Biochemist: The target is an Ig-like domain-containing protein from Chelicerata: MNLPCDIQSTIPDDEVYLVLWYKDEIAMPIYSLDARRGKLGQARHASSEELTGRSFFSAKEHPAVLQIDRISLDDEGIYRCRVDFKKARTRHSAILVTVVGK

The starting nanobody, numbered sequentially, is: QVQLVESGGGSVQAGGSLRLSCAASGSTDDNRVMGWFRQAPGKEREGVAALLRRKGLAYYADSVKGRFTVSLDNAKNTVYLQMNSLKPEDTALYYCAAGAALVLSRTKPEGWDYWGQGTQVTVSA

Predicted structure:
Amino acid sequence: MNLPCDIQSTIPDDEVYLVLWYKDEIAMPIYSLDARRGKLGQARHASSEELTGRSFFSAKEHPAVLQIDRISLDDEGIYRCRVDFKKARTRHSAILVTVVGK
Amino acid sequence: QVQLVESGGGSVQAGGSLRLSCAASGSTDDNRVMGWFRQAPGKEREGVAALLRRKGLAYYADSVKGRFTVSLDNAKNTVYLQMNSLKPEDTALYYCAAGAALVLSRTKPEGWDYWGQGTQVTVSA
């Protein structure tokens, strides 16, 4: 499952500082990419215990994607992506995930 | 195949309320997510609210959170949008949408499979 998030700035020579993923109404991010100390290739990735070992945020694609493998019914929900830039305003987007059960 | 028919649009003064309805007919496998979009003149269509039918989870755009409530009547296969404390900025053509895709954007119309014809909401100062 690939969850898209556009991380390209509308301002020239801007930088991505943070990408934070949230699920449902939970305040704690389920995935974070911290690029404040360098470029995206040197960013620090962290995930919740529920996503450990089965998730990765790829900035190589346009739009960028949060990859989640081995999906189950528990993965159904509302995912929010927050992107903090150096110059541009914080970007928010939201994705609904439905999972077809057996 | 899902067919969507909106109703309940109209004109109201700022601070007023309206209730939109969207009656869905057809396969329940094709409308696992139902939602509302709006398009103001000169603007792109934007997601307003959405409901995951199985879990009953609701999403709201920040601009309407606390003022709008989405709900479902499963027996009538009808989704509602209760709009309270309306502002002139809420003036738009409101669309009902439905989808069954694994991943749907609530802020963008791409990937939503079925659309209603729209119902106009006008909020005067």
């Amino acid at each position: 499952m690939n969850l898209p998030c556009d991380i390209q700035s509308t301002i020239p020579d801007d930088e991505v500082y943070l990408v934070l993923w949230y699920k449902d109404e939970i305040a704690m991010p389920i995935y974070s990419l911290d690029a404040r100390r360098g470029k995206l290739g040197q960013a620090r990735h962290a995930s919740s215990e529920e996503l450990t070992g089965r998730s990765f945020f790829s900035a190589k694609e346009h739009p960028a994607v949060l990859q989640i493998d081995r999906i189950s019914l528990d993965d159904e929900g509302i995912y929010r992506c927050r992107v903090d830039f150096k110059k541009a305003r914080t970007r928010h987007s939201a994705i609904l995930v439905t999972v077809v059960g057996k | 195949q899902v067919q969507l028919v909106e109703s309940g649009g109209g004109s109201v003064q700022a601070g007023g309320s309206l209730r939109l309805s969207c009656a869905a007919s057809g396969s329940t496998d094709d409308n696992r997510v139902m939602g509302w979009f709006r398009q103001a003149p000169g603007k792109e269509r934007e997601g307003v609210a959405a409901l995951l039918r199985r879990k009953g989870l609701a999403y709201y755009a920040d601009s309407v959170k606390g003022r709008f409530t989405v709900s479902l009547d499963n027996a009538k296969n009808t989704v509602y949008l209760q709009m309270n404390s309306l502002k002139p900025e809420d003036t738009a053509l409101y669309y009902c949408a439905a989808g069954a895709a694994l991943v749907l954007s609530r802020t963008k119309p791409e990937g939503w499979d079925y659309w209603g014809q729209g119902t106009q909401v006008t909020v005067s100062a």

Structural biologist: All structures here are computed, and designs are judged by predicted interface quality rather than measured affinity.

Biochemist: What does Arg54Lys do in the binder's CDR2?

Structural biologist: The start has no reliable docking, so Arg54 has no assignable partners. The mutant is predicted to bind worse and is dropped. Its placement is also uncertain, leaving the result unexplained.

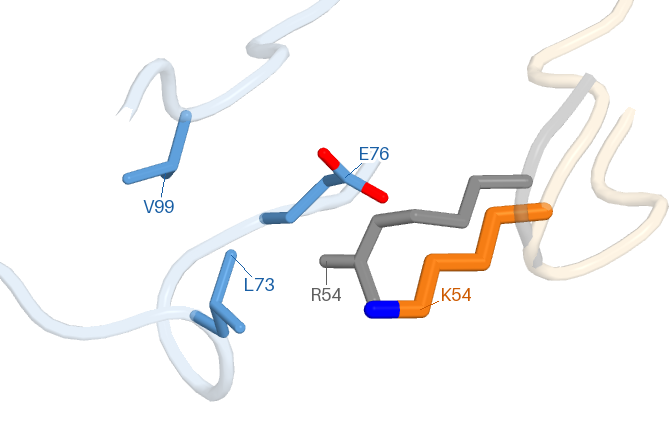
Arg54Lys near target Leu73, Glu76 and Val99, with the old side chain gray, the new one orange and target residues blue. Dashes in these pictures mark polar contacts in a single prediction; the description keeps to bonds found in a majority of the models.

Biochemist: And Leu102Ser, in CDR3?

Structural biologist: Leu102 likewise has no dependable contacts. The edit is predicted to strengthen binding, making this the best design so far. A defined complex emerges, with Ser102 hydrogen-bonded backbone to backbone with target Thr98. A smaller side chain may let the chains approach.

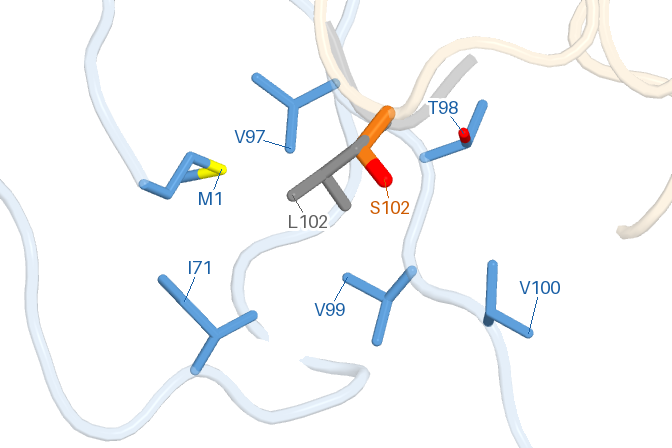
Leu102Ser with target Met1, Ile71 and Val97 to Val100.

Biochemist: What about Leu104Ile, further along that loop?

Structural biologist: Leu104 pairs its backbone with target Leu96. Isoleucine is predicted to weaken binding, so leucine stays. The docking becomes uncertain again; perhaps isoleucine's shape fits poorly beside this target strand.

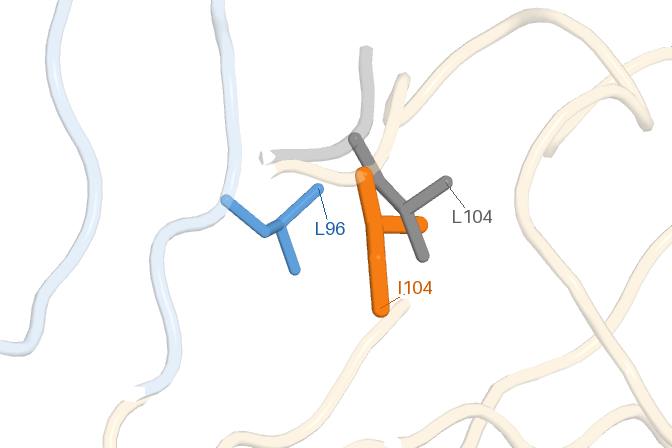
Leu104Ile with target Leu96.

Biochemist: How does Tyr59Phe/Ser102Gly/Thr107Ile fare?

Structural biologist: Tyr59, in CDR2, hydrogen-bonds to target Asp24 and lies against Ile78 and Leu96. Ser102 pairs with target Thr98, and Thr107, in CDR3, grazes target Ala94. Predicted binding is about the same, and nothing is kept. Phe59 loses the hydrogen bond and meets target Ile78 and Ala94, Gly102 retains the pairing, and Ile107 contacts target Ala94 and Leu96. Gains and losses may cancel.

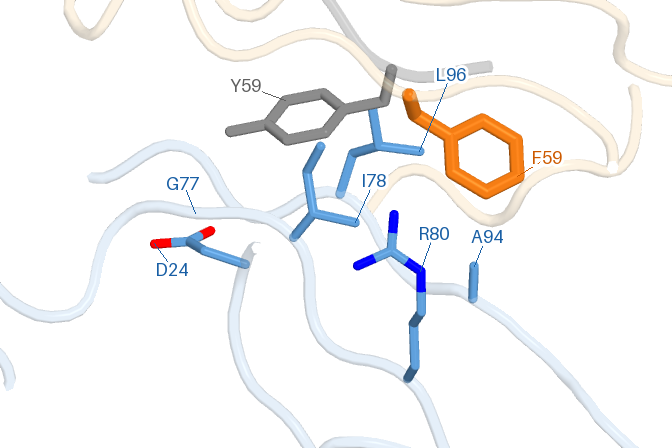
Tyr59Phe with target Asp24, Ile78, Ala94 and Leu96.

Biochemist: What happens with Leu52Ile, in CDR2?

Structural biologist: Leu52 rests against target Gly77 and Leu96. This mutant is predicted to bind better and becomes the best design so far. Ile52 keeps both contacts and adds target Thr98, suggesting that its branching suits this patch while preserving hydrophobic bulk.

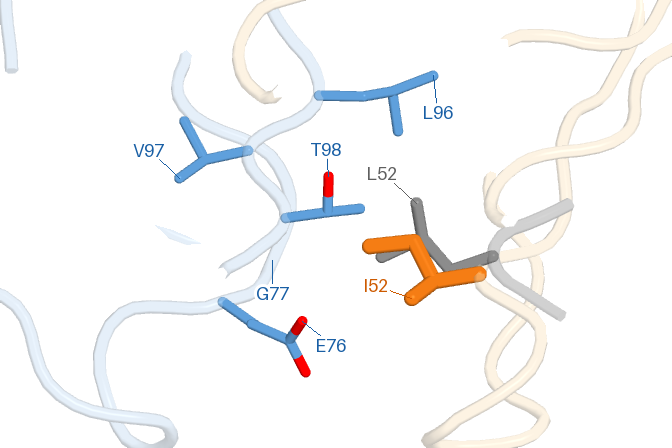
Leu52Ile with target Gly77, Leu96 and Thr98.

Biochemist: And Val33Gln/Ile52Thr/Ala101Pro?

Structural biologist: Val33, in CDR1, brushes target Leu96 and Thr98, which Ile52 contacts along with Gly77. Ala101, in CDR3, hydrogen-bonds through its backbone to target Thr98. The mutant is predicted to bind far worse and is discarded. No trustworthy docking remains. Two hydrophobic residues turn polar, and proline constrains the backbone and lacks an amide hydrogen; any of these could be responsible.

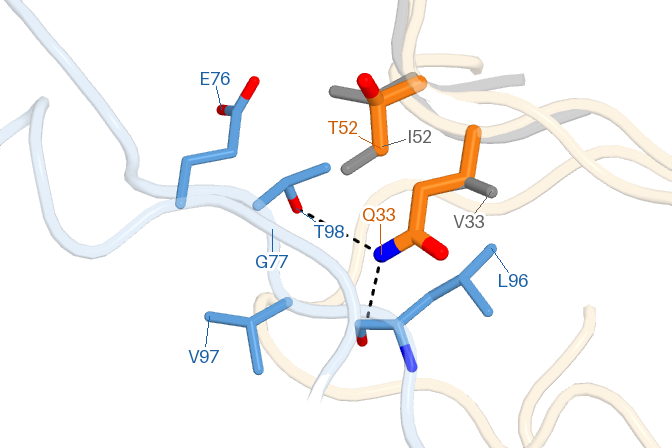
Ile52Thr and Val33Gln with target Gly77, Leu96 and Thr98.

Biochemist: What does Ala101Arg do?

Structural biologist: It replaces the alanine whose backbone bonds to target Thr98. The edit is predicted to weaken binding and is left out. Arg101 only skims that threonine, while binder Arg32 and Arg54 lose hydrogen bonds to target Thr98 and Val99, respectively. In this design, the long side chain seems to unsettle its neighbors.

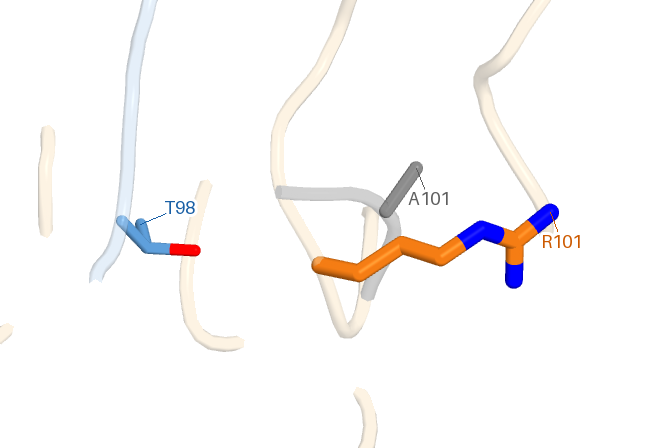
Ala101Arg with target Thr98.

Biochemist: How about Arg106Val, in CDR3?

Structural biologist: Arg106 lies across target Ile78, Ala94 and Leu96, pairing its backbone with Ala94. Valine is predicted to strengthen binding and joins the best design so far. It keeps the pairing and the Ala94 and Leu96 contacts, while binder Val33 settles against target Leu96. A compact, strand-favoring side chain probably suits this nonpolar patch better than a long, charged one.

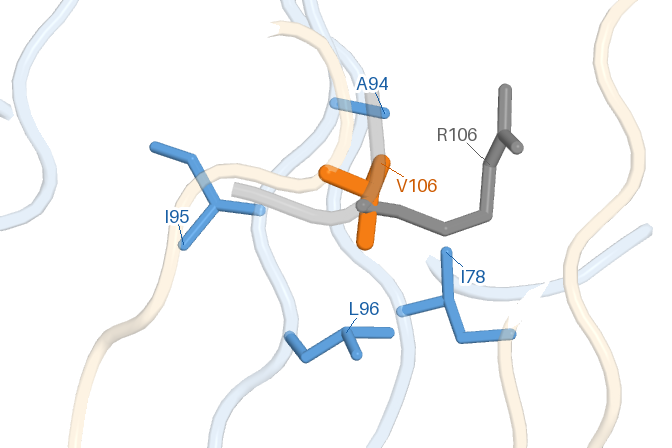
Arg106Val with target Ile78, Ala94 and Leu96.

Biochemist: What comes of Asp29Ser/Leu104Val/Ser105Thr?

Structural biologist: Asp29, in CDR1, has no lasting partner. Leu104 pairs with target Leu96, and Ser105 lightly touches target Ala94 and Ile95. Predicted binding is essentially unchanged, so none is adopted. Ser29 stays free, Val104 keeps the pairing, and Thr105 also grazes target Pro4. Binder Arg32 gains packing against target Thr98, but Arg54 loses its bond to target Val99, possibly an even trade.

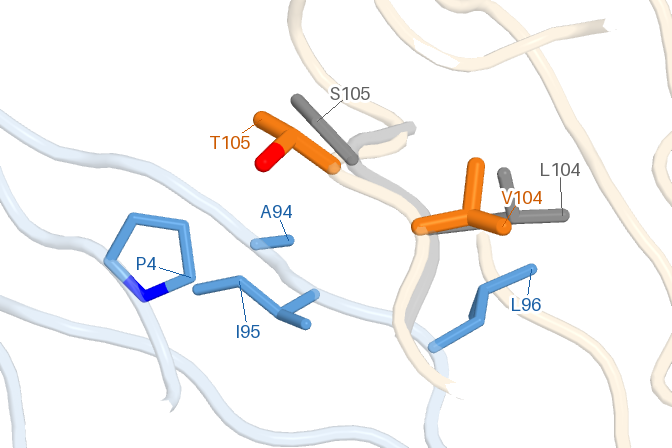
Leu104Val and Ser105Thr with target Pro4, Ala94, Ile95 and Leu96.

Biochemist: And Arg32Asn, in CDR1?

Structural biologist: Arg32 hydrogen-bonds to target Thr98. With asparagine, the nanobody is predicted to bind worse, so arginine remains. Asn32 only brushes target Glu76 and Thr98, and binder Ile52 loses contact with Glu76. Asparagine is probably too short to maintain the bond.

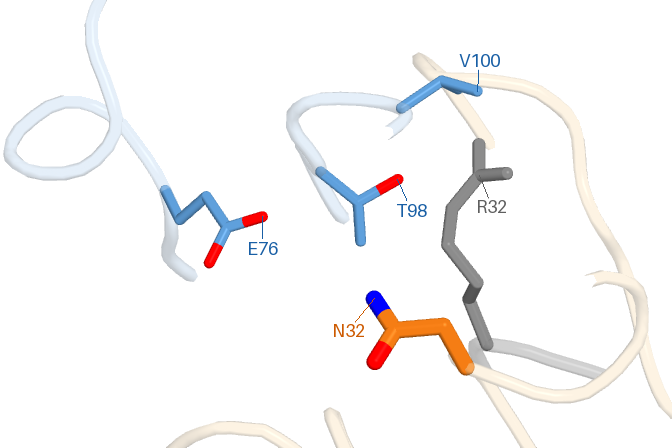
Arg32Asn with target Glu76, Thr98 and Val100.

Biochemist: What about Ala58Pro/Leu104Val/Gly111His?

Structural biologist: Ala58, in CDR2, grazes target Ile78, Leu104 pairs with target Leu96, and Gly111, in CDR3, has no regular partner. Together the edits are predicted to strengthen binding, and all enter the best design so far. Pro58 also skims target Arg80, Val104 retains the pairing, and His111 stays free. Binder Arg32 gains packing against target Thr98, though several contacts disappear, including binder Lys65's salt bridge to target Glu25. Proline might stiffen its loop, but no edit can be singled out.

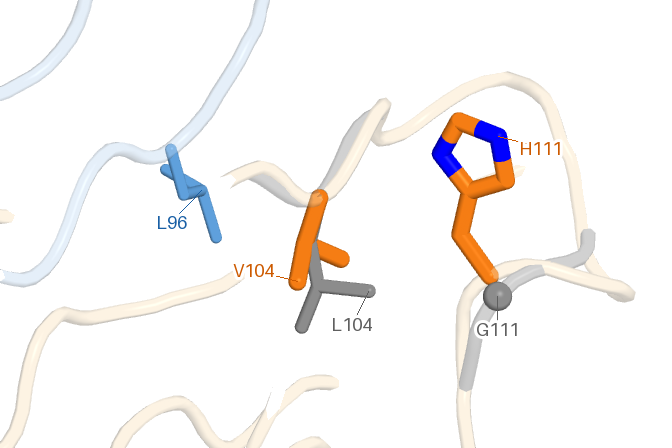
Leu104Val and Gly111His with target Leu96.

Biochemist: What does Ser105Thr do alone?

Structural biologist: Ser105 still makes glancing contact with target Ala94 and Ile95. The mutant is predicted to bind better and is now the best design so far. Thr105 also reaches target Pro4, lightly. Its extra methyl and strand preference may support the backbone pairing on either side, a benefit perhaps masked in the earlier combination.

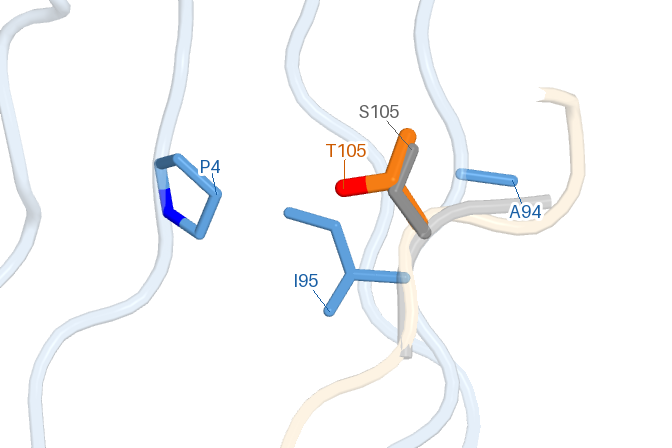
Ser105Thr with target Pro4, Ala94 and Ile95.

Biochemist: How does Arg54Ser/Val104Ser/Val106Phe compare?

Structural biologist: Arg54 contacts target Leu73, forms a salt bridge with Glu76 and hydrogen-bonds to Val99's backbone. Val104 and Val106 pair with target Leu96 and Ala94, respectively, and Val106's side chain touches both. The combination is predicted to weaken binding greatly and is rejected. Ser54 keeps only a hydrogen bond to target Glu76. Both pairings survive, but Phe106 and binder Trp112 lose target Leu96, and binder Arg32 and Ile52 lose contacts with target Thr98. Backbone pairing alone seems insufficient, though the edits' shares are unknown.

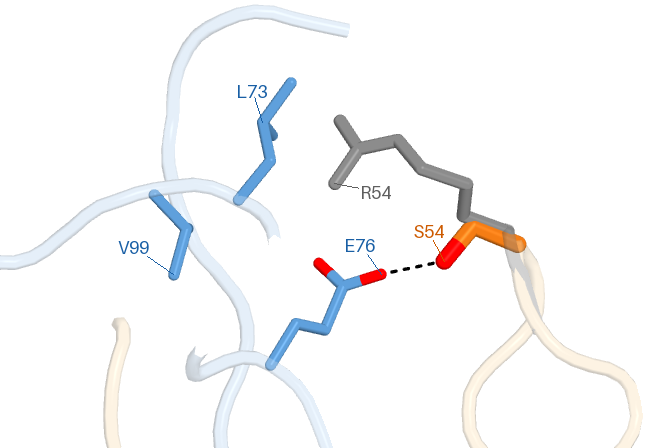
Arg54Ser with target Leu73, Glu76 and Val99.

Biochemist: And Ala50Tyr, in CDR2?

Structural biologist: Ala50 just reaches target Leu96. Tyrosine is predicted to weaken binding and is not kept. It touches that leucine no more firmly, while binder Tyr59 gains target Ile78 and Arg80. The contacts don't explain the loss, though the ring may crowd its neighbors.

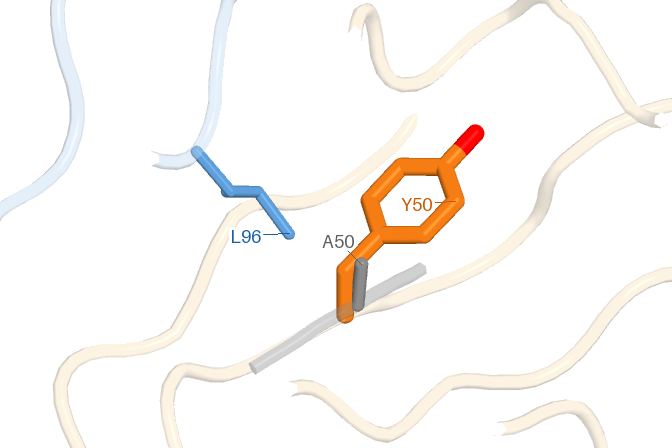
Ala50Tyr with target Leu96.

Biochemist: What happens with Met34Phe/Ala101Arg/Thr107Asn?

Structural biologist: Met34, in CDR1, and Thr107 have no persistent target contacts here, while Ala101's backbone bonds to target Thr98. This mutant is predicted to bind better, becoming the best design so far. Phe34 and Asn107 make no steady contact either, and Arg101 now retains the backbone bond. The gain is unexplained, but arginine's effect here appears to depend on the surrounding sequence.

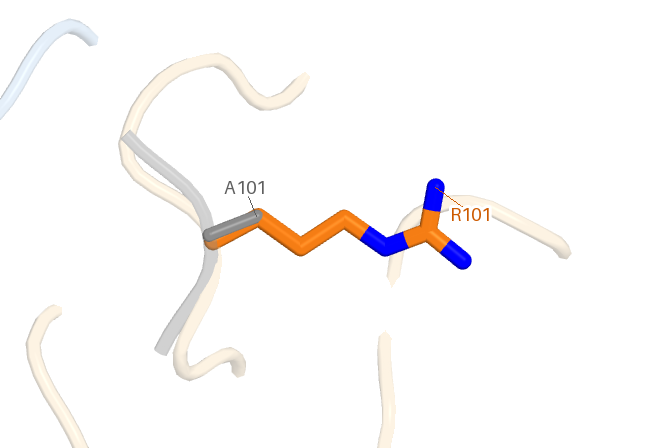
Ala101Arg, with no target residue close enough to be drawn.

Biochemist: What does Arg54Lys do in this background?

Structural biologist: Arg54 lies against target Glu76, forms a salt bridge with it and bonds to Val99's backbone. Predicted binding stays about level, and arginine is retained. Lys54 has no stable target contact, so those interactions may matter less here than their appearance suggests.

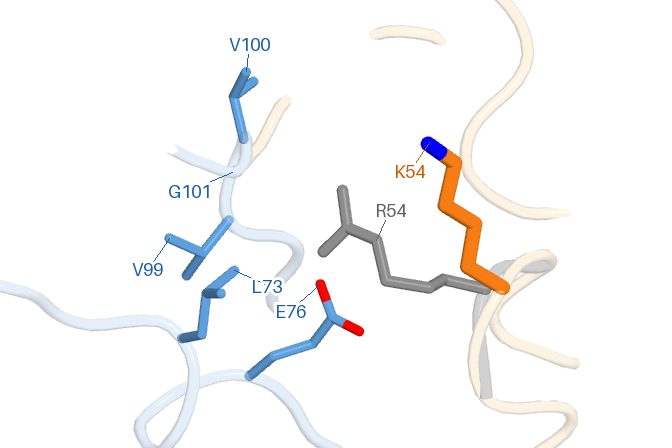
Arg54Lys with target Leu73, Glu76 and Val99 to Gly101.

Biochemist: Which design is best overall?

Structural biologist: The one carrying Met34Phe/Leu52Ile/Ala58Pro/Ala101Arg/Leu102Ser/Leu104Val/Ser105Thr/Arg106Val/Thr107Asn/Gly111His. It has a confidently modelled interface and is predicted to bind far better than the start: QVQLVESGGGSVQAGGSLRLSCAASGSTDDNRVFGWFRQAPGKEREGVAALIRRKGLPYYADSVKGRFTVSLDNAKNTVYLQMNSLKPEDTALYYCAAGARSVVTVNKPEHWDYWGQGTQVTVSA

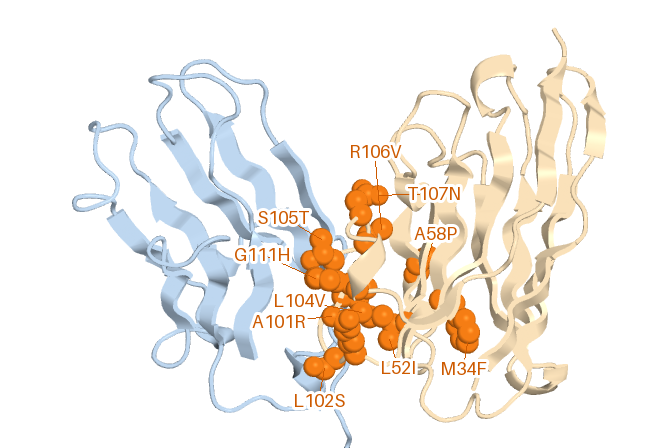
The final complex, with the target pale blue, the binder pale orange and side chains that differ from the start as orange spheres.

Biochemist: What does this target want from a binder?

Structural biologist: The predictions favor a CDR3 running alongside the target's strand, with binder positions 102, 104 and 106 pairing backbones with target Thr98, Leu96 and Ala94. They favor a small residue at 102, threonine at 105 and valine at 106, with leucine or valine accepted at 104.

Binder Val33, Val106 and Trp112 provide hydrophobic cover for target Leu96, while binder Ile52 fits against target Glu76, Gly77 and Thr98. Binder position 32 favors arginine's reach to target Thr98. Binder Arg54 complements target Glu76, although lysine is comparable in the final background.

The predictions disfavor leucine at 102, isoleucine at 104, tyrosine at 50 and asparagine at 32. They also warn against combinations that strip hydrophobic side chains from these contact patches, and against assuming that an edit such as Ala101Arg behaves alike in every design.